The target is an ANTAR domain-containing protein from Streptomyces sp. NP160. The site considered here is a largely helical surface with two adjoining loops, where aliphatic side chains lie among histidines, amides and a few charged residues.

Target sequence: MADLAAEQHRWPVLSAHAKTQDVSSAMCLPLTVAGEHFGSLNLFDAAQGAFDHTSQHAGLLLSMHAAIAAAHLHAVRQLHSALEHRDVIGQAKGILVERHKLHPDQAFGVLSTVSQNSNCKLHEVARELTTTGALLSRR

The binder is a nanobody (VHH) of 116 residues, with the starting sequence: EVQLVESGGGLVQAGGSLRLSCAASGSIISFVLIGWYRQAPGKQRVVVASIDRNGRAYYSNSVKGRFTISRDNAKNTVYLQMNSLKPEDTAVYYCWLLDFTLPEYWGQGTQVTVSS

Co-folded model of the target and the binder:
Amino acid sequence: MADLAAEQHRWPVLSAHAKTQDVSSAMCLPLTVAGEHFGSLNLFDAAQGAFDHTSQHAGLLLSMHAAIAAAHLHAVRQLHSALEHRDVIGQAKGILVERHKLHPDQAFGVLSTVSQNSNCKLHEVARELTTTGALLSRR
Amino acid sequence: EVQLVESGGGLVQAGGSLRLSCAASGSIISFVLIGWYRQAPGKQRVVVASIDRNGRAYYSNSVKGRFTISRDNAKNTVYLQMNSLKPEDTAVYYCWLLDFTLPEYWGQGTQVTVSS
């Protein structure tokens, strides 16, 4: 994939973008770990044919390391999102416990029932309560 | 608006039984929970039992195994069957309903007195 213009039928969006940025060659390496695709590593050069076989082998090895890093970053982002959801649900439970003198299990049951009846995710119901002070009504 | 009317309270010997009833009337029924709280003299009002729209029941640890909450959807009535009553169960029992939009509704309360 040494000449970007010659490869335009395979990479139409990339090739069009490369032309507007004075790029004459590219190496596009998929970032795949255990069969999951996490993106691509794109290398650009203004010189045609800048990526030979040695560069392609080194690029493939680099892409394997980059794919592991991207997968790790994705997992960290998912973990942070799950922690935020758990935190807001805990805050909402505390509000319900204080307002209604419920046991925490009852408070969770209230949020779950509202979530089911409104067809909204549990953390969305919790966020509405924590931000507005109200439970979501039925839609 | 929802109105709650309790009945069934009274004086009973320790080890005895009572059945409380709560009739709900008005613009029912998008409730989340309906159930019973009690307030002993000098103490805070605490949850005793509740039941949700799906029939799932909750009991406080102090009454679990002795009290049973049930609901009659046809009559919009909630019952609390109280067995093996103890003097510490002496309290004013309140029917309580939590609506989806957070208005909670309370009955006027019914006295339960358990003598030793």

All structures and binding outcomes here are computed, not measured. Both chains are numbered sequentially, without an antibody numbering scheme. Each variant is made from the best design so far, called the parent, and compared with it. The starting design has no reliably modelled binding mode, so its contacts cannot be assigned.

## Variant 1: L33I

L33I moves the branch point of a CDR1 side chain closer to the backbone. Predicted affinity decreases relative to the parent, which is kept. The complex remains too uncertain for contacts to explain the decline.

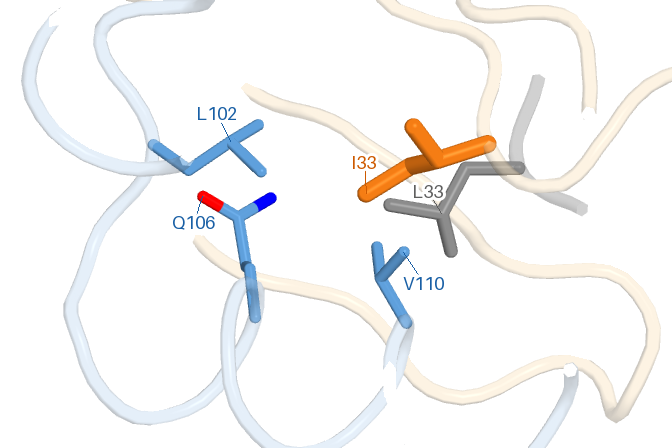
L33I near target L102, Q106 and V110, with the old side chain in gray, the new one in orange and target residues in blue. Only one of the repeated predictions is pictured each time, with dashes for its possible hydrogen bonds; a bond that most other predictions lack is treated as absent in the text.

## Variant 2: L33W

Consider L33W, which puts a large indole at the same position. The binder's predicted affinity is lowered, and the mutation is dropped. With no dependable pose, it is only an inference that side-chain shape matters more here than added hydrophobic bulk.

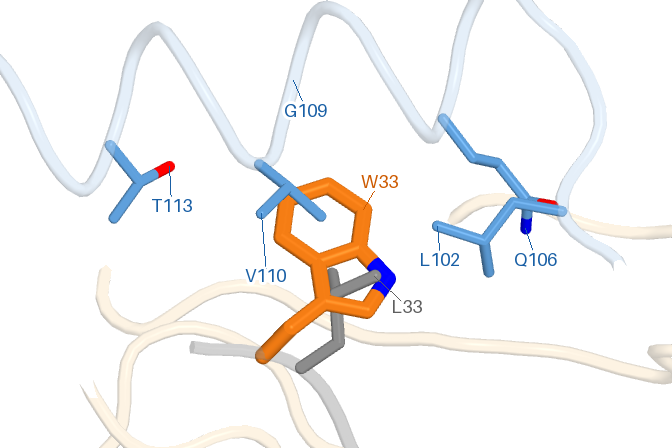
L33W with target L102, Q106, G109, V110 and T113.

## Variant 3: L102Y

L102Y exchanges a CDR3 leucine, also without assigned contacts, for a hydroxyl-bearing ring. With it, the binder is predicted to rank alongside the parent. Its placement on the target is still unresolved, and leucine is retained.

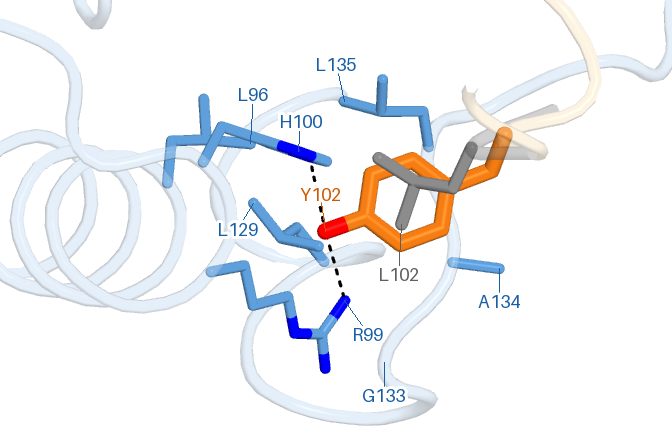
Binder mutation L102Y with target residues including R99, H100 and L135.

## Variant 4: L33N/D52S/F100L

L33N/D52S/F100L makes CDR1 more polar, removes a CDR2 charge and takes an aromatic ring out of CDR3. In the modelled complex, this variant binds less favorably than the parent and is set aside. No clear pose emerges, and the three effects cannot be separated.

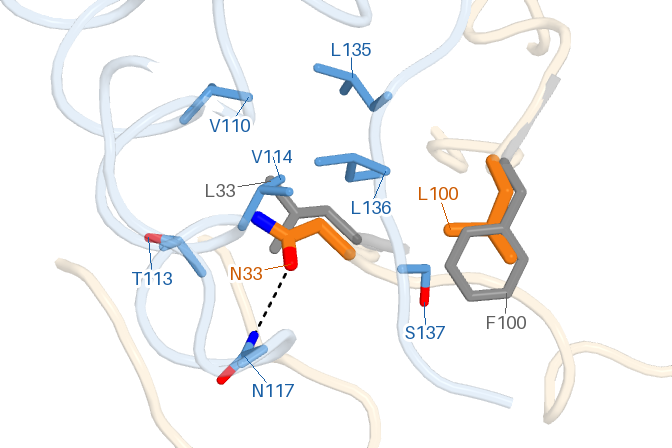
L33N and F100L near target V110, V114, N117 and L136, with the old binder laid onto the new pose.

## Variant 5: R53N/N54D

R53N/N54D removes a positive charge from CDR2 and adds a negative one beside it. Predicted affinity roughly matches that of the parent, which stays. The charge shift does not resolve how the chains meet.

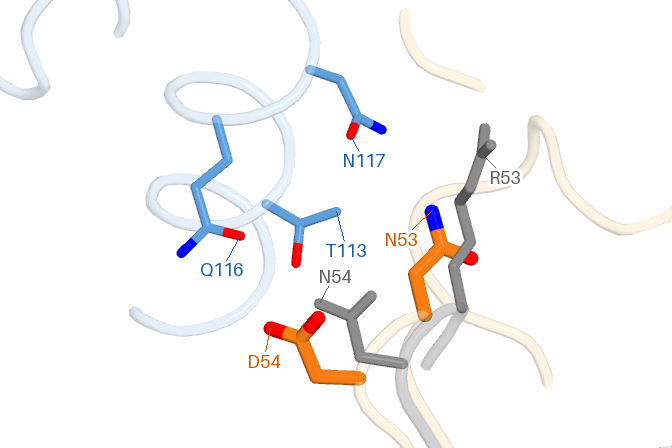
R53N/N54D with target T113, Q116 and N117.

## Variant 6: Y58Q/L98V

Consider Y58Q/L98V, which replaces a CDR2 ring with a flexible amide and shortens a CDR3 side chain. Predicted affinity is lowered, and neither mutation is kept. Both reduce nonpolar surface, a possible cause that the uncertain structure cannot confirm.

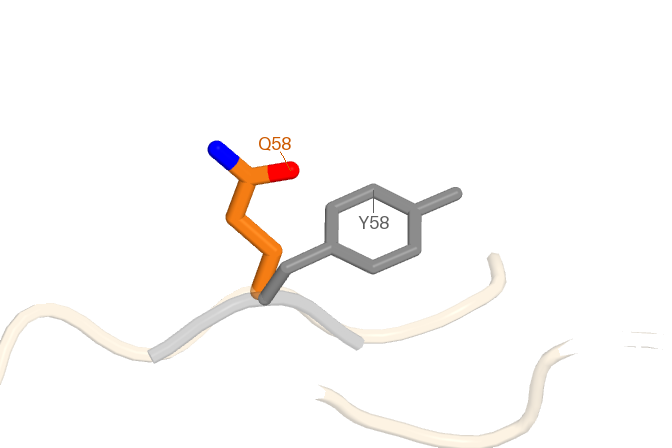
Y58Q, with the old binder laid onto the new pose and no target residue near enough to draw.

## Variant 7: I29F/R53N

I29F/R53N introduces a ring into CDR1 and again removes the CDR2 arginine. The binder is predicted to rank about level with the parent, so the starting sequence stays. There are still no trustworthy contacts to interpret.

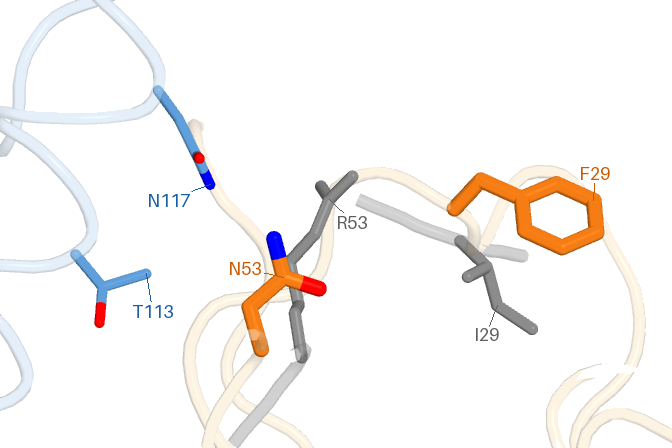
I29F/R53N with target T113 and N117.

## Variant 8: D52T/Y58F

D52T/Y58F removes a carboxylate and a phenolic hydroxyl from CDR2, where neither has an assigned partner. In the modelled complex, this variant binds more favorably and becomes the parent.

A well-defined pose now appears. Binder T52 rests against target G109, while binder F58 lies against target H103, D105 and Q106. Glycine leaves a helix surface open to close approach, which plausibly suits a small neutral threonine better than an aspartate that must shed water. Phenylalanine keeps a flat packing face with no hydroxyl to satisfy. Either mutation, or both, could be responsible.

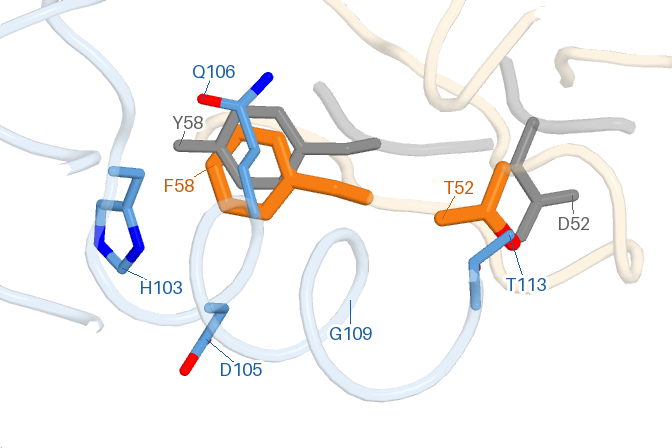
D52T/Y58F with target H103, D105, Q106, G109 and T113.

## Variant 9: N54K/F100Y/E104K

N54K/F100Y/E104K alters three contacting residues. In the parent, binder N54 hydrogen-bonds to target Q116, binder F100 nestles against target V114, N117 and L136, and binder E104 both touches and hydrogen-bonds to target H100.

Predicted affinity decreases sharply, the defined pose is lost, and the variant is discarded. Lysine cannot accept hydrogen bonds as asparagine and glutamate can, and tyrosine brings a hydroxyl to a partly nonpolar patch. Any of these could contribute.

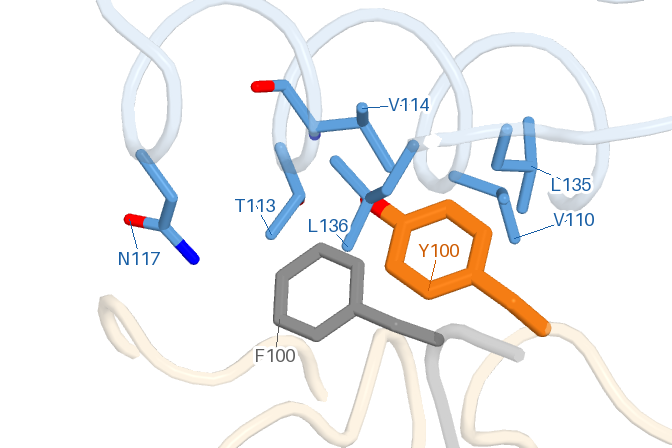
F100Y near target V114, N117 and L136, with the variant laid onto the parent's pose.

## Variant 10: L33M/D99T/L102Q

Consider L33M/D99T/L102Q. Binder L33 touches target V110, whereas binder D99 and L102 have no persistent partners on the target. Predicted affinity is raised, and all three mutations are carried forward.

Binder M33 reaches target Q106 as well as V110, and binder Q102 hydrogen-bonds to target R99. Binder T99 still makes no lasting contact. Elsewhere, binder V47 meets target Q106 and binder W96 meets target H100, while binder E104 stops packing against that histidine. A flexible methionine may follow the helix surface better, and a neutral amide can accept a hydrogen bond from arginine, but no mutation is isolated here.

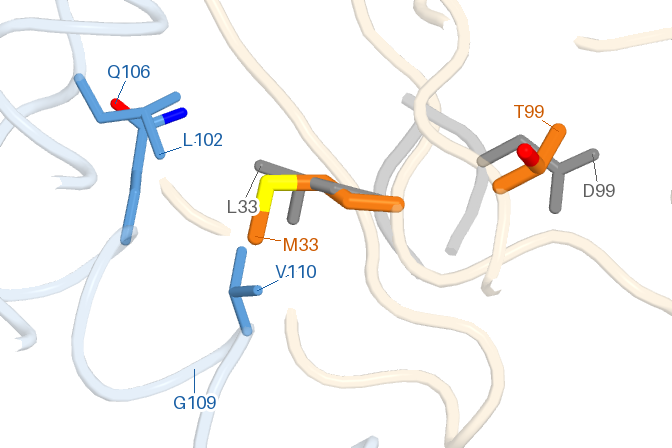
L33M and D99T with target L102, Q106, G109 and V110.

## Variant 11: S50R

S50R replaces a CDR2 serine that hydrogen-bonds to target Q106. With it, the binder is predicted to rank far below the parent, so serine stays. The model no longer settles on a pose. Binder M33 and F58 also converge on target Q106, probably leaving room for a short hydroxyl side chain but not for arginine.

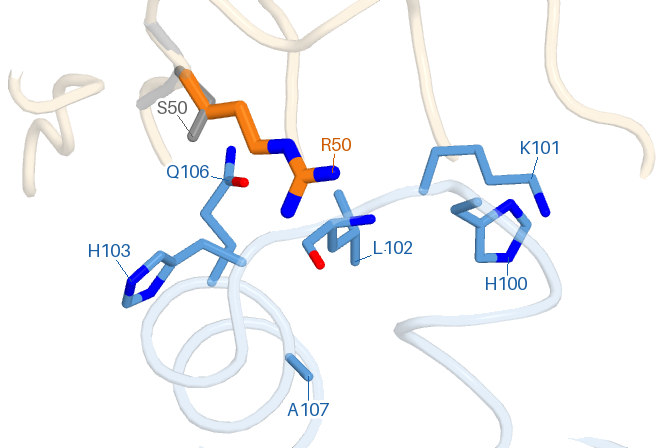
S50R near target L102, H103 and Q106, with the variant laid onto the parent's pose.

## Variant 12: M33F

M33F puts a rigid ring in place of the methionine lying against target Q106 and V110. In the modelled complex, this variant binds far less favorably and is dropped. Its binding mode becomes uncertain. Together with the earlier isoleucine and tryptophan results, this suggests that hydrophobicity is not enough at position 33, and that a slender, adaptable side chain fits best.

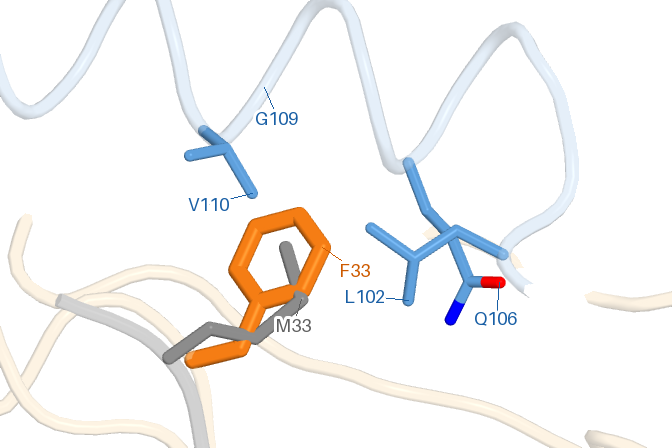
M33F with target L102, Q106, G109 and V110.

## Variant 13: P103R

P103R replaces a CDR3 proline that has no stable contact with the target. Predicted affinity increases greatly, and the variant becomes the parent.

The arginine makes no lasting contact either, but its neighbor, binder Q102, now lies against target H100 and hydrogen-bonds to it. Binder R56 also gains contact with target F108. Binder V32 loses target V114, binder V47 loses target Q106, and binder Y37 gives up a hydrogen bond to the backbone of target H100. The effect thus appears indirect: removing proline's backbone constraint may let CDR3 seat Q102 better, although a role for the added charge is not excluded.

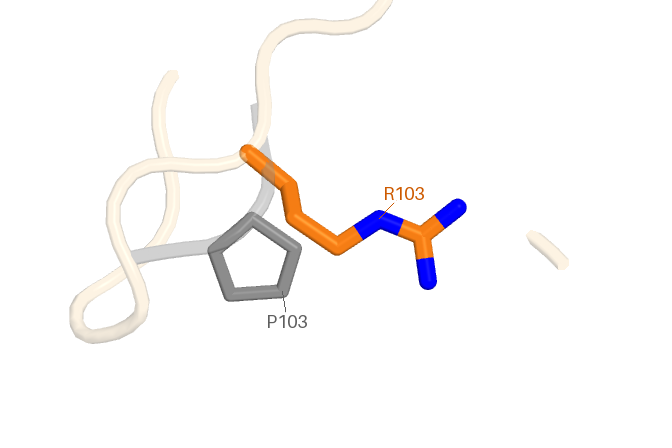
P103R, with no target residue near enough to draw.

## Variant 14: S50E/R56L

Consider S50E/R56L, which changes the binder serine bonded to target Q106 and the binder arginine resting on target F108. Predicted affinity is lowered steeply, no reliable pose remains, and the parent is kept. As with S50R, a longer side chain may crowd position 50, whatever its charge. Leucine also lacks arginine's reach toward the target ring, so the cause may be shared.

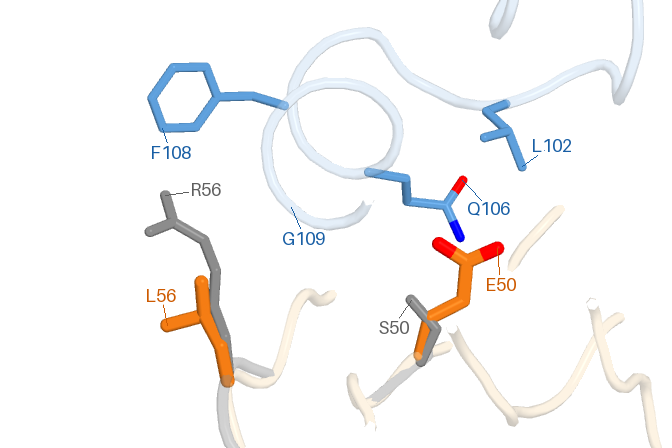
S50E/R56L near target L102, Q106, F108 and G109, with the variant laid onto the parent's pose.

## Variant 15: Q102K

Q102K replaces a binder glutamine that hydrogen-bonds to target R99, H100 and the backbone of G133, and fits against R99, H100 and L135. With it, the binder is predicted to rank far below the parent, and glutamine is retained.

Lysine keeps only the contact with target L135 and places its positive charge near target R99. The binder contacts lost with P103R return, while binder R56 leaves target F108. Repulsion and the missing hydrogen bonds probably explain the decline, since an amide can both donate and accept whereas lysine only donates.

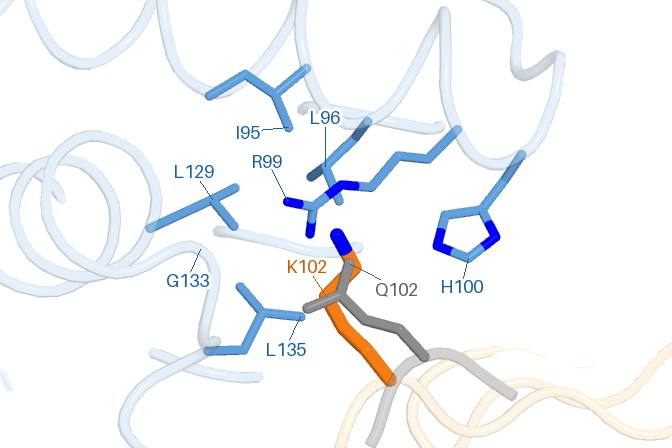
Q102K with target residues including R99, H100, G133 and L135.

## Variant 16: M33Y/F58H/Q102I

M33Y/F58H/Q102I changes the binder's methionine against target Q106 and V110, its ring against target H103, D105 and Q106, and its glutamine bonded to target R99, H100 and G133. In the modelled complex, this variant binds far less favorably and is discarded.

Its pose is unresolved. Tyrosine repeats the aromatic substitution at position 33, histidine offers a smaller and more polar ring, and isoleucine has no side-chain hydrogen bonding. Their separate costs are unknown.

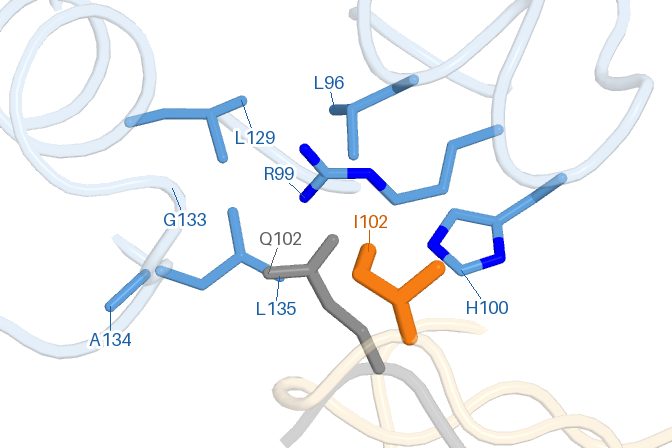
Q102I near target R99, H100, G133 and L135, with the variant laid onto the parent's pose.

## Variant 17: V32H/S50H/F58T

V32H/S50H/F58T alters binder V32, which touches target V110 and T113, along with binder S50 and F58, which both engage target Q106. Predicted affinity decreases sharply, and the parent stays. The chains again lack a dependable arrangement. The histidines may crowd places that held small residues, and threonine cannot cover the surface of a phenyl ring, but the effects are not separable.

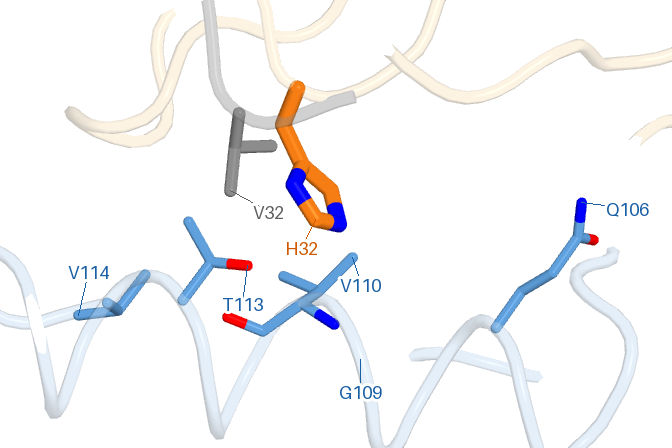
V32H with target Q106, G109, V110, T113 and V114.

## The final design and the target's preferences

The best design is variant 13, which carries L33M/D52T/Y58F/D99T/L102Q/P103R. It is predicted to bind far better than the starting nanobody, through a confidently modelled interface.

Final sequence: EVQLVESGGGLVQAGGSLRLSCAASGSIISFVMIGWYRQAPGKQRVVVASITRNGRAFYSNSVKGRFTISRDNAKNTVYLQMNSLKPEDTAVYYCWLLTFTQREYWGQGTQVTVSS

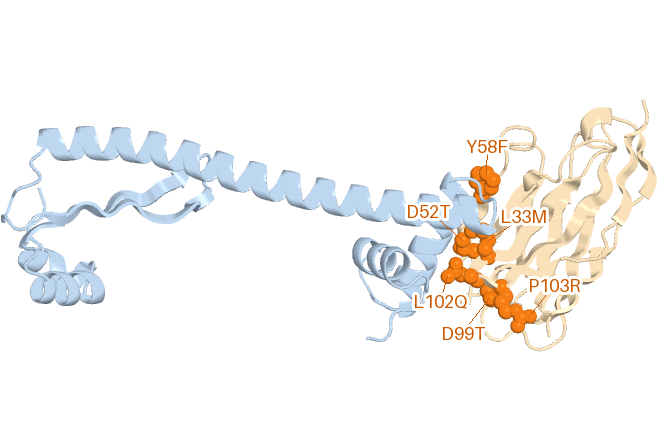
The final complex, with the target in pale blue, the binder in pale orange and side chains that differ from the start as orange spheres.

Along the target helix from D105 to N117, the predictions favor a close fit: flexible binder M33 against Q106 and V110, small binder S50 hydrogen-bonded to Q106, and compact binder V32 and T52 against V110/T113 and G109, respectively. Phenyl rings lie toward either end, binder F58 on target H103, D105 and Q106, and binder F100 on target V114 and N117. Binder N54 bonds to target Q116, and binder R56 rests on target F108. Apart from M33 and S50, these preferences rest on modelled contacts and combined mutations.

Around target R99, H100 and G133, the predictions favor a neutral donor and acceptor at binder position 102, supplied by glutamine and followed by arginine rather than proline. Binder L98 and E104 also engage target H100, and binder W96 touches target L102.

The predictions disfavor aromatic rings or isoleucine at binder position 33, large side chains at position 50, and lysine at position 102 beside target R99. Every variant that replaces the six-membered ring at position 58 with a polar side chain is also predicted to bind worse, though always in combination with other mutations.